User: The target is an asparagine synthase from Micrococcales, possibly a single domain: MTRQPRRSEMVADATIVSLAAVRQAAKNLMLVRALRDDRGFDEDWYADAVRREFELLATQAETDAERLEKARQKAHGRRGRAITADDYHAVDTRRLKRRIRVLEELAEELRRLAADEEAVRGVIAEARLRALDEITQAAASVPGAGRTKPLSGIARSRALQTLREELEDYLDD

The starting minibinder is: NKRILYILLKKNLAEFLNLKTKYMRIVLGDDNDDYLRNKKIAEQIKKPVKKAGDDGDLEDFVKSLPEDQRKVAEEFLSKINR

Co-folded model of the target and the binder:
């Protein structure tokens, strides 16, 4: 709508991106454990990993807010004047203040998500589906599969189902 | 499984960089130097290496990257190794 999004919209957008990053971290842990470590699936272990990732991102946002606050104070102190002047520095300082608030609110939201059991379990469920999809797609890229003589649809589907079942068995262990 | 894992994690490194770039755009802005630098790195990593079908180790791939790209890849790996 406007050229300047509201602070609440910025927090919401940053939360969406942060949530995607947590899901990716969980998915990658599942890929590594399934394909390298041969460990059984322990949902509580993944829940702890997801909570830690939310907390890590919250701490990162707080650290970024502190860096921007130091930059804001340096810009203010340079002239010894209020930042209401009609120049480049006044515009930069106002943008910094808004971004500091966005980062602070983002950190609060991420910690709230870390304590939200439904959100944590939802991340695990989505990450698991994504990991299965990626393994299946990687298996479907086996050399020689691009021919004009197709395997029967049932035979190809059976092979993909078998791979999914093996991954699911590993993840369920 | 090692080869499959290498392919999947190499692809997911690019996704990691894209998410990091989107995050920076939102909280730092699209004229910020850190955002612009990370965006350029993300675009460079999307390009495939010329060794198609290479069964290289993920660690060897990371060591072969230019320093800016290598630092980001090492950050990614640290997240998945605990």

Where do they meet?

Expert: The binder's first helix lies along a largely helical site, from target L31, V32 and L35, past polar Q24, K27 and N28, to M10 and A14. Its last helix adds contacts with target N28 and E53. All structures and binding changes here come from computational prediction, not measurement.

User: Binder N1 rests against target L35, and binder I26 against target M10, D13 and A14. How does N1F+I26V affect binding strength?

Expert: Predicted binding strength drops sharply. The mutant has no reliable placement on the target, and neither substitution can be blamed individually.

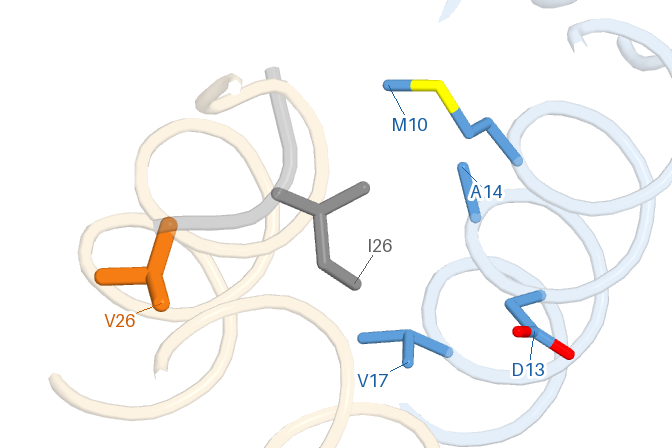
I26V near target M10, D13, A14 and V17, with the old side chain gray, the new one orange and target residues blue. The close-ups each come from a single predicted structure, whose polar contacts are dashed; the description keeps to bonds found in a majority of the models.

User: Binder K22 touches target V17. Does K22M retain, exceed or fall short of the running best's binding?

Expert: It falls far short in the prediction. Methionine still touches V17, but the binder shifts. The lost charge may matter, though the contacts do not show how.

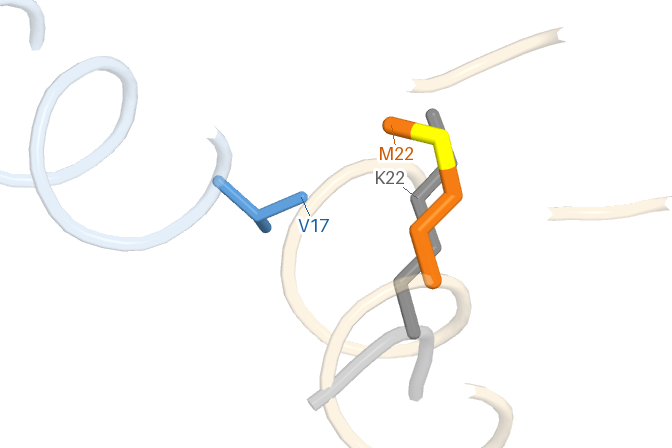
K22M beside target V17.

User: Binder N1 meets target L35, while binder L28 touches target L68 and hydrogen-bonds through backbone to target R99. Should N1M+L28V bind worse?

Expert: Yes, much worse, as modelled. The binder sits differently: M1 finds no stable contact, and V28 keeps the R99 bond but meets target V102 and L103 instead of L68. Either substitution could be responsible.

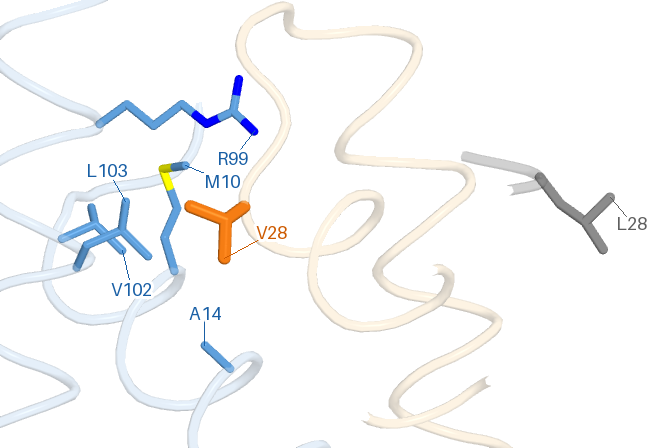
L28V near target R99, V102 and L103, with the old binder overlaid on the new pose.

User: Binder L5 nestles among target L31, V32, L35 and R36. What is the impact of L5I?

Expert: Predicted binding weakens greatly, and no dependable pose emerges. Isoleucine is equally large but branches nearer the backbone, so this patch probably needs leucine's shape as well as its hydrophobicity.

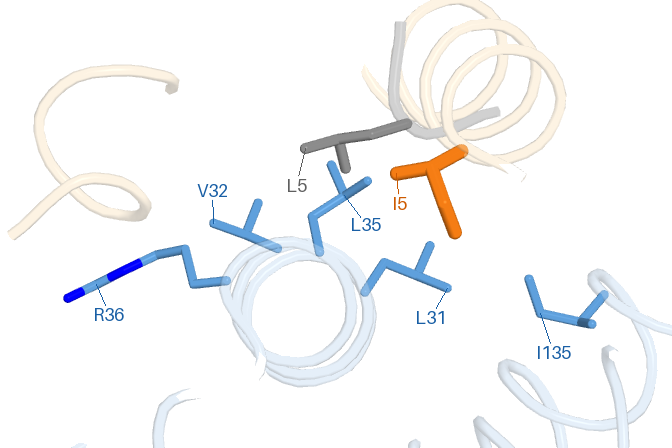
L5I among target L31, V32, L35 and R36.

User: Binder E15 touches target Q24 and forms a salt bridge with target K27, but sits near target E134, also negative. How does E15Y compare with the running best?

Expert: Its computed binding falls far short, with no trustworthy pose. Tyrosine adds bulk and cannot form the salt bridge, which plausibly outweighs any relief from repulsion.

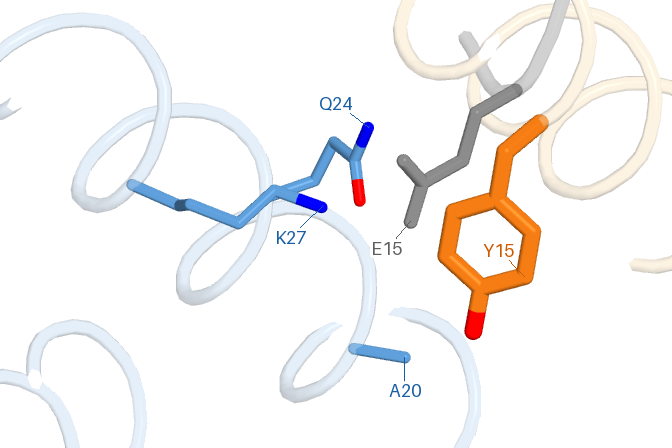
E15Y near target A20, Q24 and K27.

User: Binder I4 only grazes target L35 and A138. Should I4L bind worse?

Expert: No, it should bind better, and it becomes the running best. L4 packs against both residues, although binder E15 loses contact with target Q24. Leucine's more distant branch probably reaches this nonpolar surface better.

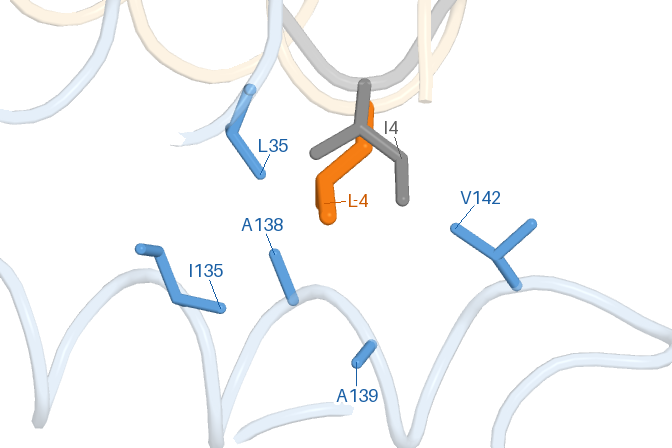
I4L near target L35, I135 and A138.

User: Binder I26 lies against target M10, D13 and A14. What does I26F do to binding strength?

Expert: Predicted strength decreases steeply, leaving no convincing pose. The ring may be too bulky here. The earlier valine mutant also fits a narrow size preference, but it carries another substitution.

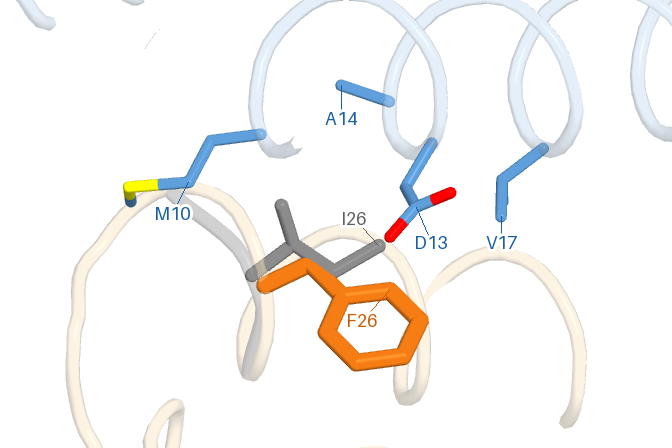
I26F near target M10, D13 and A14.

User: Binder G29, in a loop, brushes target R99, and binder K50 has no stable target contact. Does G29D+K50E match the running best?

Expert: It is predicted to fall well short. D29 still only brushes R99, and E50 stays uninvolved. The binder shifts, adding contacts from its N12 to target Q24 and its D30 to target M10. However, binder N1 and L4 leave target L35, and binder D34 loses a salt bridge to target R67. Losing glycine's flexibility might contribute, but neither substitution is isolated.

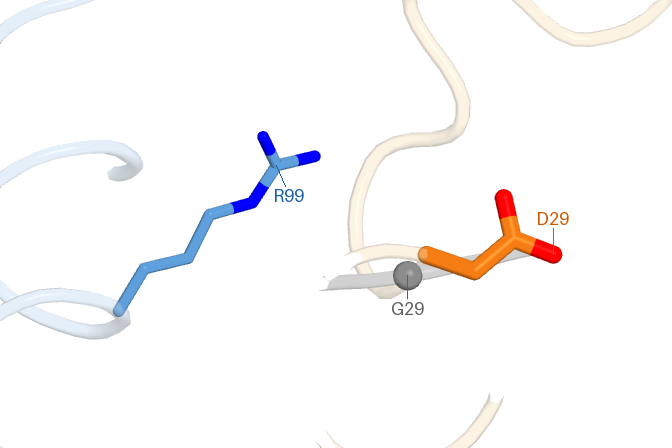
G29D beside target R99.

User: Binder N1 touches target L35. Should N1S alone bind worse?

Expert: Yes, far worse in the model. Serine holds no lasting contact. Binder L5 also loses target L31, binder L9 loses target N28, and binder Y23 loses a hydrogen bond to target D64. Asparagine may help seat the whole helix.

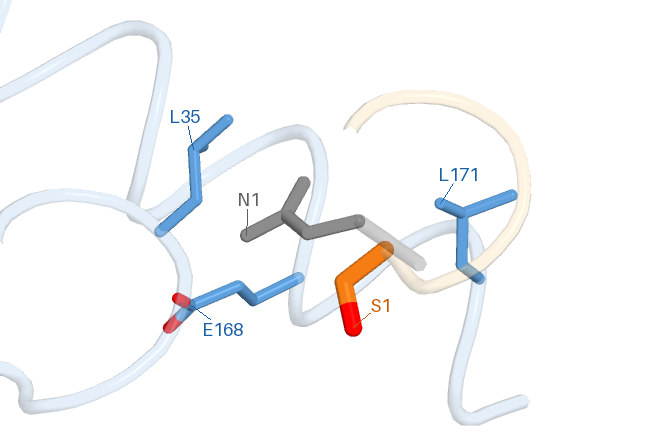
N1S near target L35, E168 and L171.

User: Binder L4 contacts target L35 and A138, and binder L8 contacts target L31, E134, I135 and A138. What is the impact of L4M+L8N?

Expert: Predicted binding strength decreases. M4 just skims L35, and N8 just skims E134. Binder E15 and L19 gain contact with target Q24 and V17 respectively, but binder L5 loses target L31, and binder L9 and F76 lose target N28. Polar asparagine probably suits this mostly hydrophobic patch poorly, though methionine may share the blame.

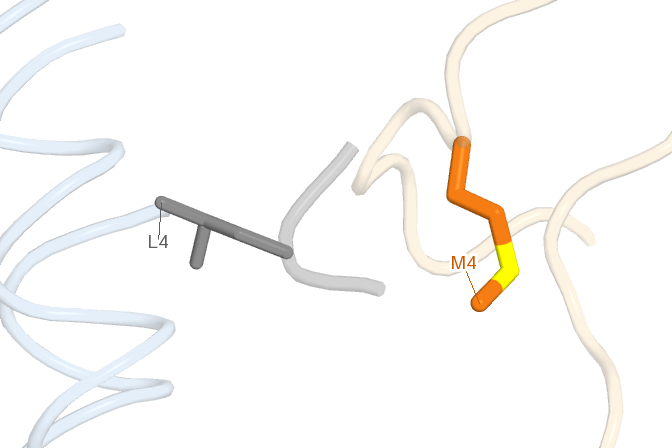
L4M, with the old binder overlaid on the new pose and no target residue close enough to draw.

User: Binder L58, in the third helix, makes no consistent target contact. Where does L58I stand against the running best?

Expert: It exceeds it in predicted binding and is carried forward. I58 also stays off the target, while binder K79 gains packing against target E53. Altered packing inside the binder might adjust its last helix.

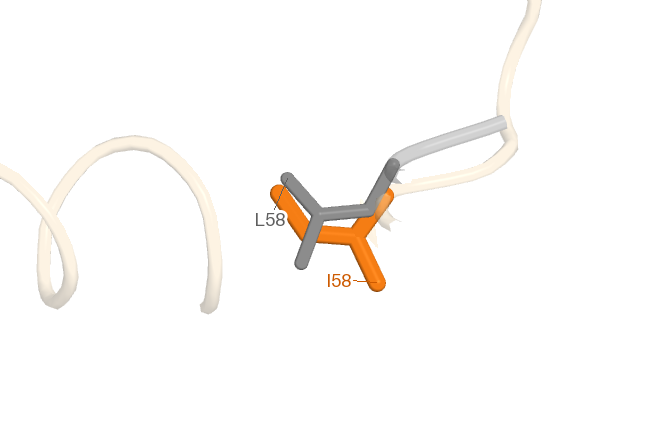
L58I, with no target residue close enough to draw.

User: Binder K51, in the second helix, also lacks a stable target contact. Should K51E bind worse?

Expert: No, it should bind about the same, so the running best stays. E51 forms no stable contact either, which probably explains why reversing the charge matters little.

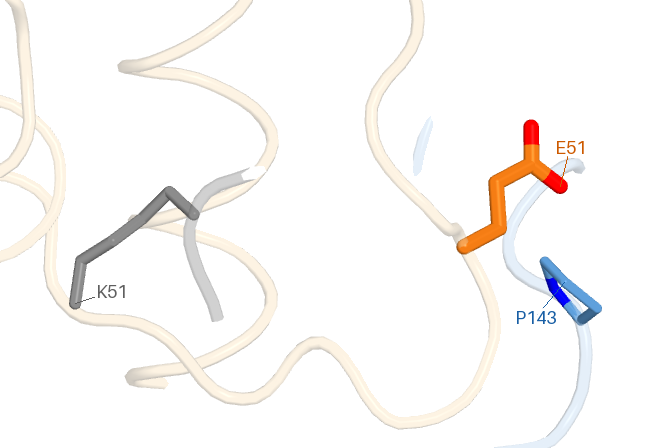
K51E near target P143, with the old binder overlaid on the new pose.

User: Binder L28 touches target L68 and hydrogen-bonds to target R99, while binder N81 now only grazes target R36. How does L28V+N81L affect binding?

Expert: Predicted binding drops heavily, and the pose is uncertain. Both mutants containing L28V fare badly, casting suspicion on valine, but each includes a second substitution.

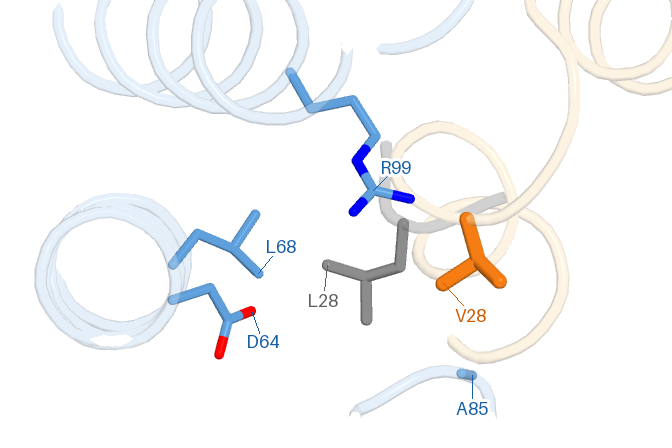
L28V near target D64, L68 and R99.

User: Binder N1 still rests on target L35. Does N1L retain, exceed or fall short of the running best's binding?

Expert: Computed binding falls far short, without a reliable pose. Every mutant replacing N1 fares badly, including serine and leucine alone. Asparagine's particular size and polarity may suit the start of the helix, though touching L35 does not explain such sensitivity.

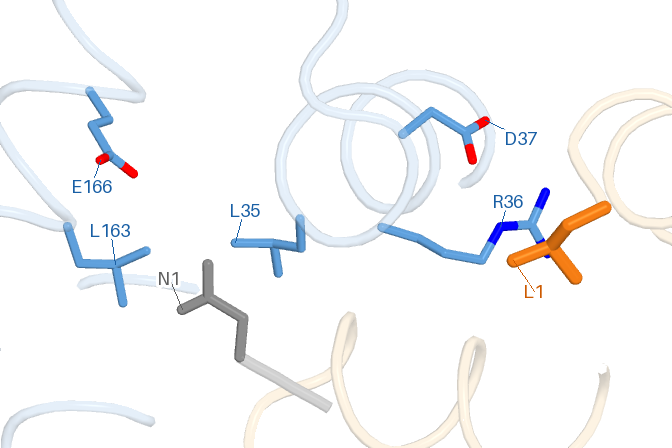
N1L near target L35, R36 and D37, with the mutant overlaid on the earlier pose.

User: Binder P48, in the second helix, and binder Q69, in the fourth, have no lasting target contacts. Should P48K+Q69E bind worse?

Expert: No, it should bind better, making it the running best. Neither new residue settles against the target, so contacts do not explain the gain. Removing proline could steady the helix, but its effect is not separated from that of Q69E.

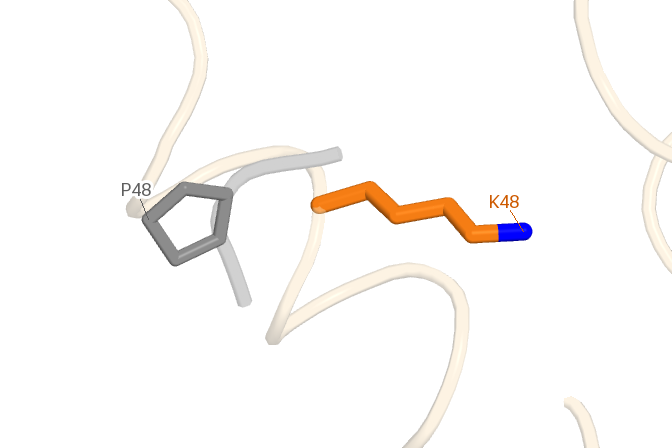
P48K, with no target residue close enough to draw.

User: Binder L28 touches target L68, and binder F76 touches target N28. What is the impact of L28W+F76Y?

Expert: Predicted binding is essentially unaffected, and the running best stays. W28 trades the L68 contact for a backbone hydrogen bond to target R99, while Y76 keeps the contact with target N28. Both positions seem to tolerate these larger rings, although opposing effects could cancel.

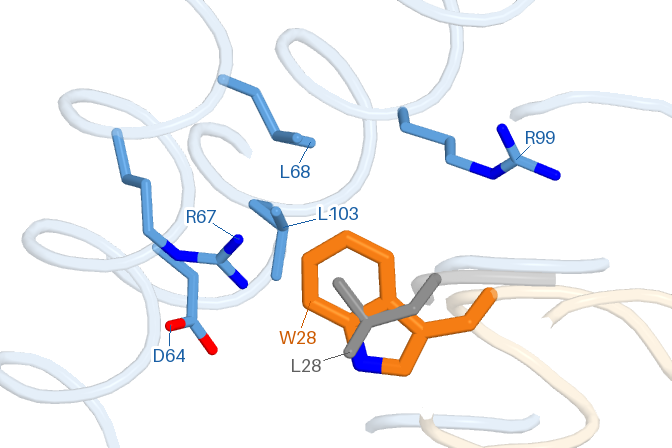
L28W near target L68, R99 and L103.

User: Which design is best overall, and what does this target want?

Expert: The best carries I4L+P48K+L58I+Q69E, with a confidently modelled interface and far stronger predicted binding than the start. Its sequence is: NKRLLYILLKKNLAEFLNLKTKYMRIVLGDDNDDYLRNKKIAEQIKKKVKKAGDDGDIEDFVKSLPEDERKVAEEFLSKINR

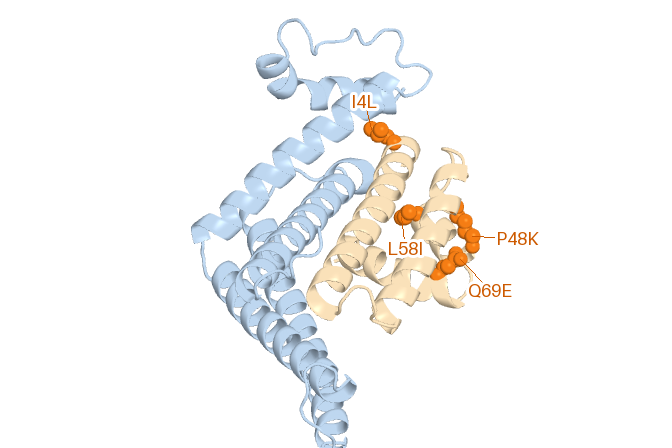
The final complex, with the target pale blue, the binder pale orange and the substituted side chains as orange spheres.

The predictions favor an interface carried by the binder's first helix. Leucines at binder positions 4, 5, 8 and 9 cover the patch around target L31, V32, L35 and A138, and leucine beats isoleucine at both 4 and 5. The polar middle suits binder N12, which hydrogen-bonds to target Q24, K27, N28 and E134, and binder E15, which pairs with target K27.

Farther along, the predictions favor keeping binder K22 against target V17 and binder I26 against target M10 and A14. Binder F76 and I80 support the interface at target N28, as binder K79 does at target E53, though these roles rest mainly on modelled contacts.

Away from the interface, they favor L58I and the P48K+Q69E pair. They disfavor replacing binder N1, placing methionine at 22, or putting aromatic rings at 15 or 26. Binder L8N, L28V and G29D also call for caution, although each appears only alongside another substitution.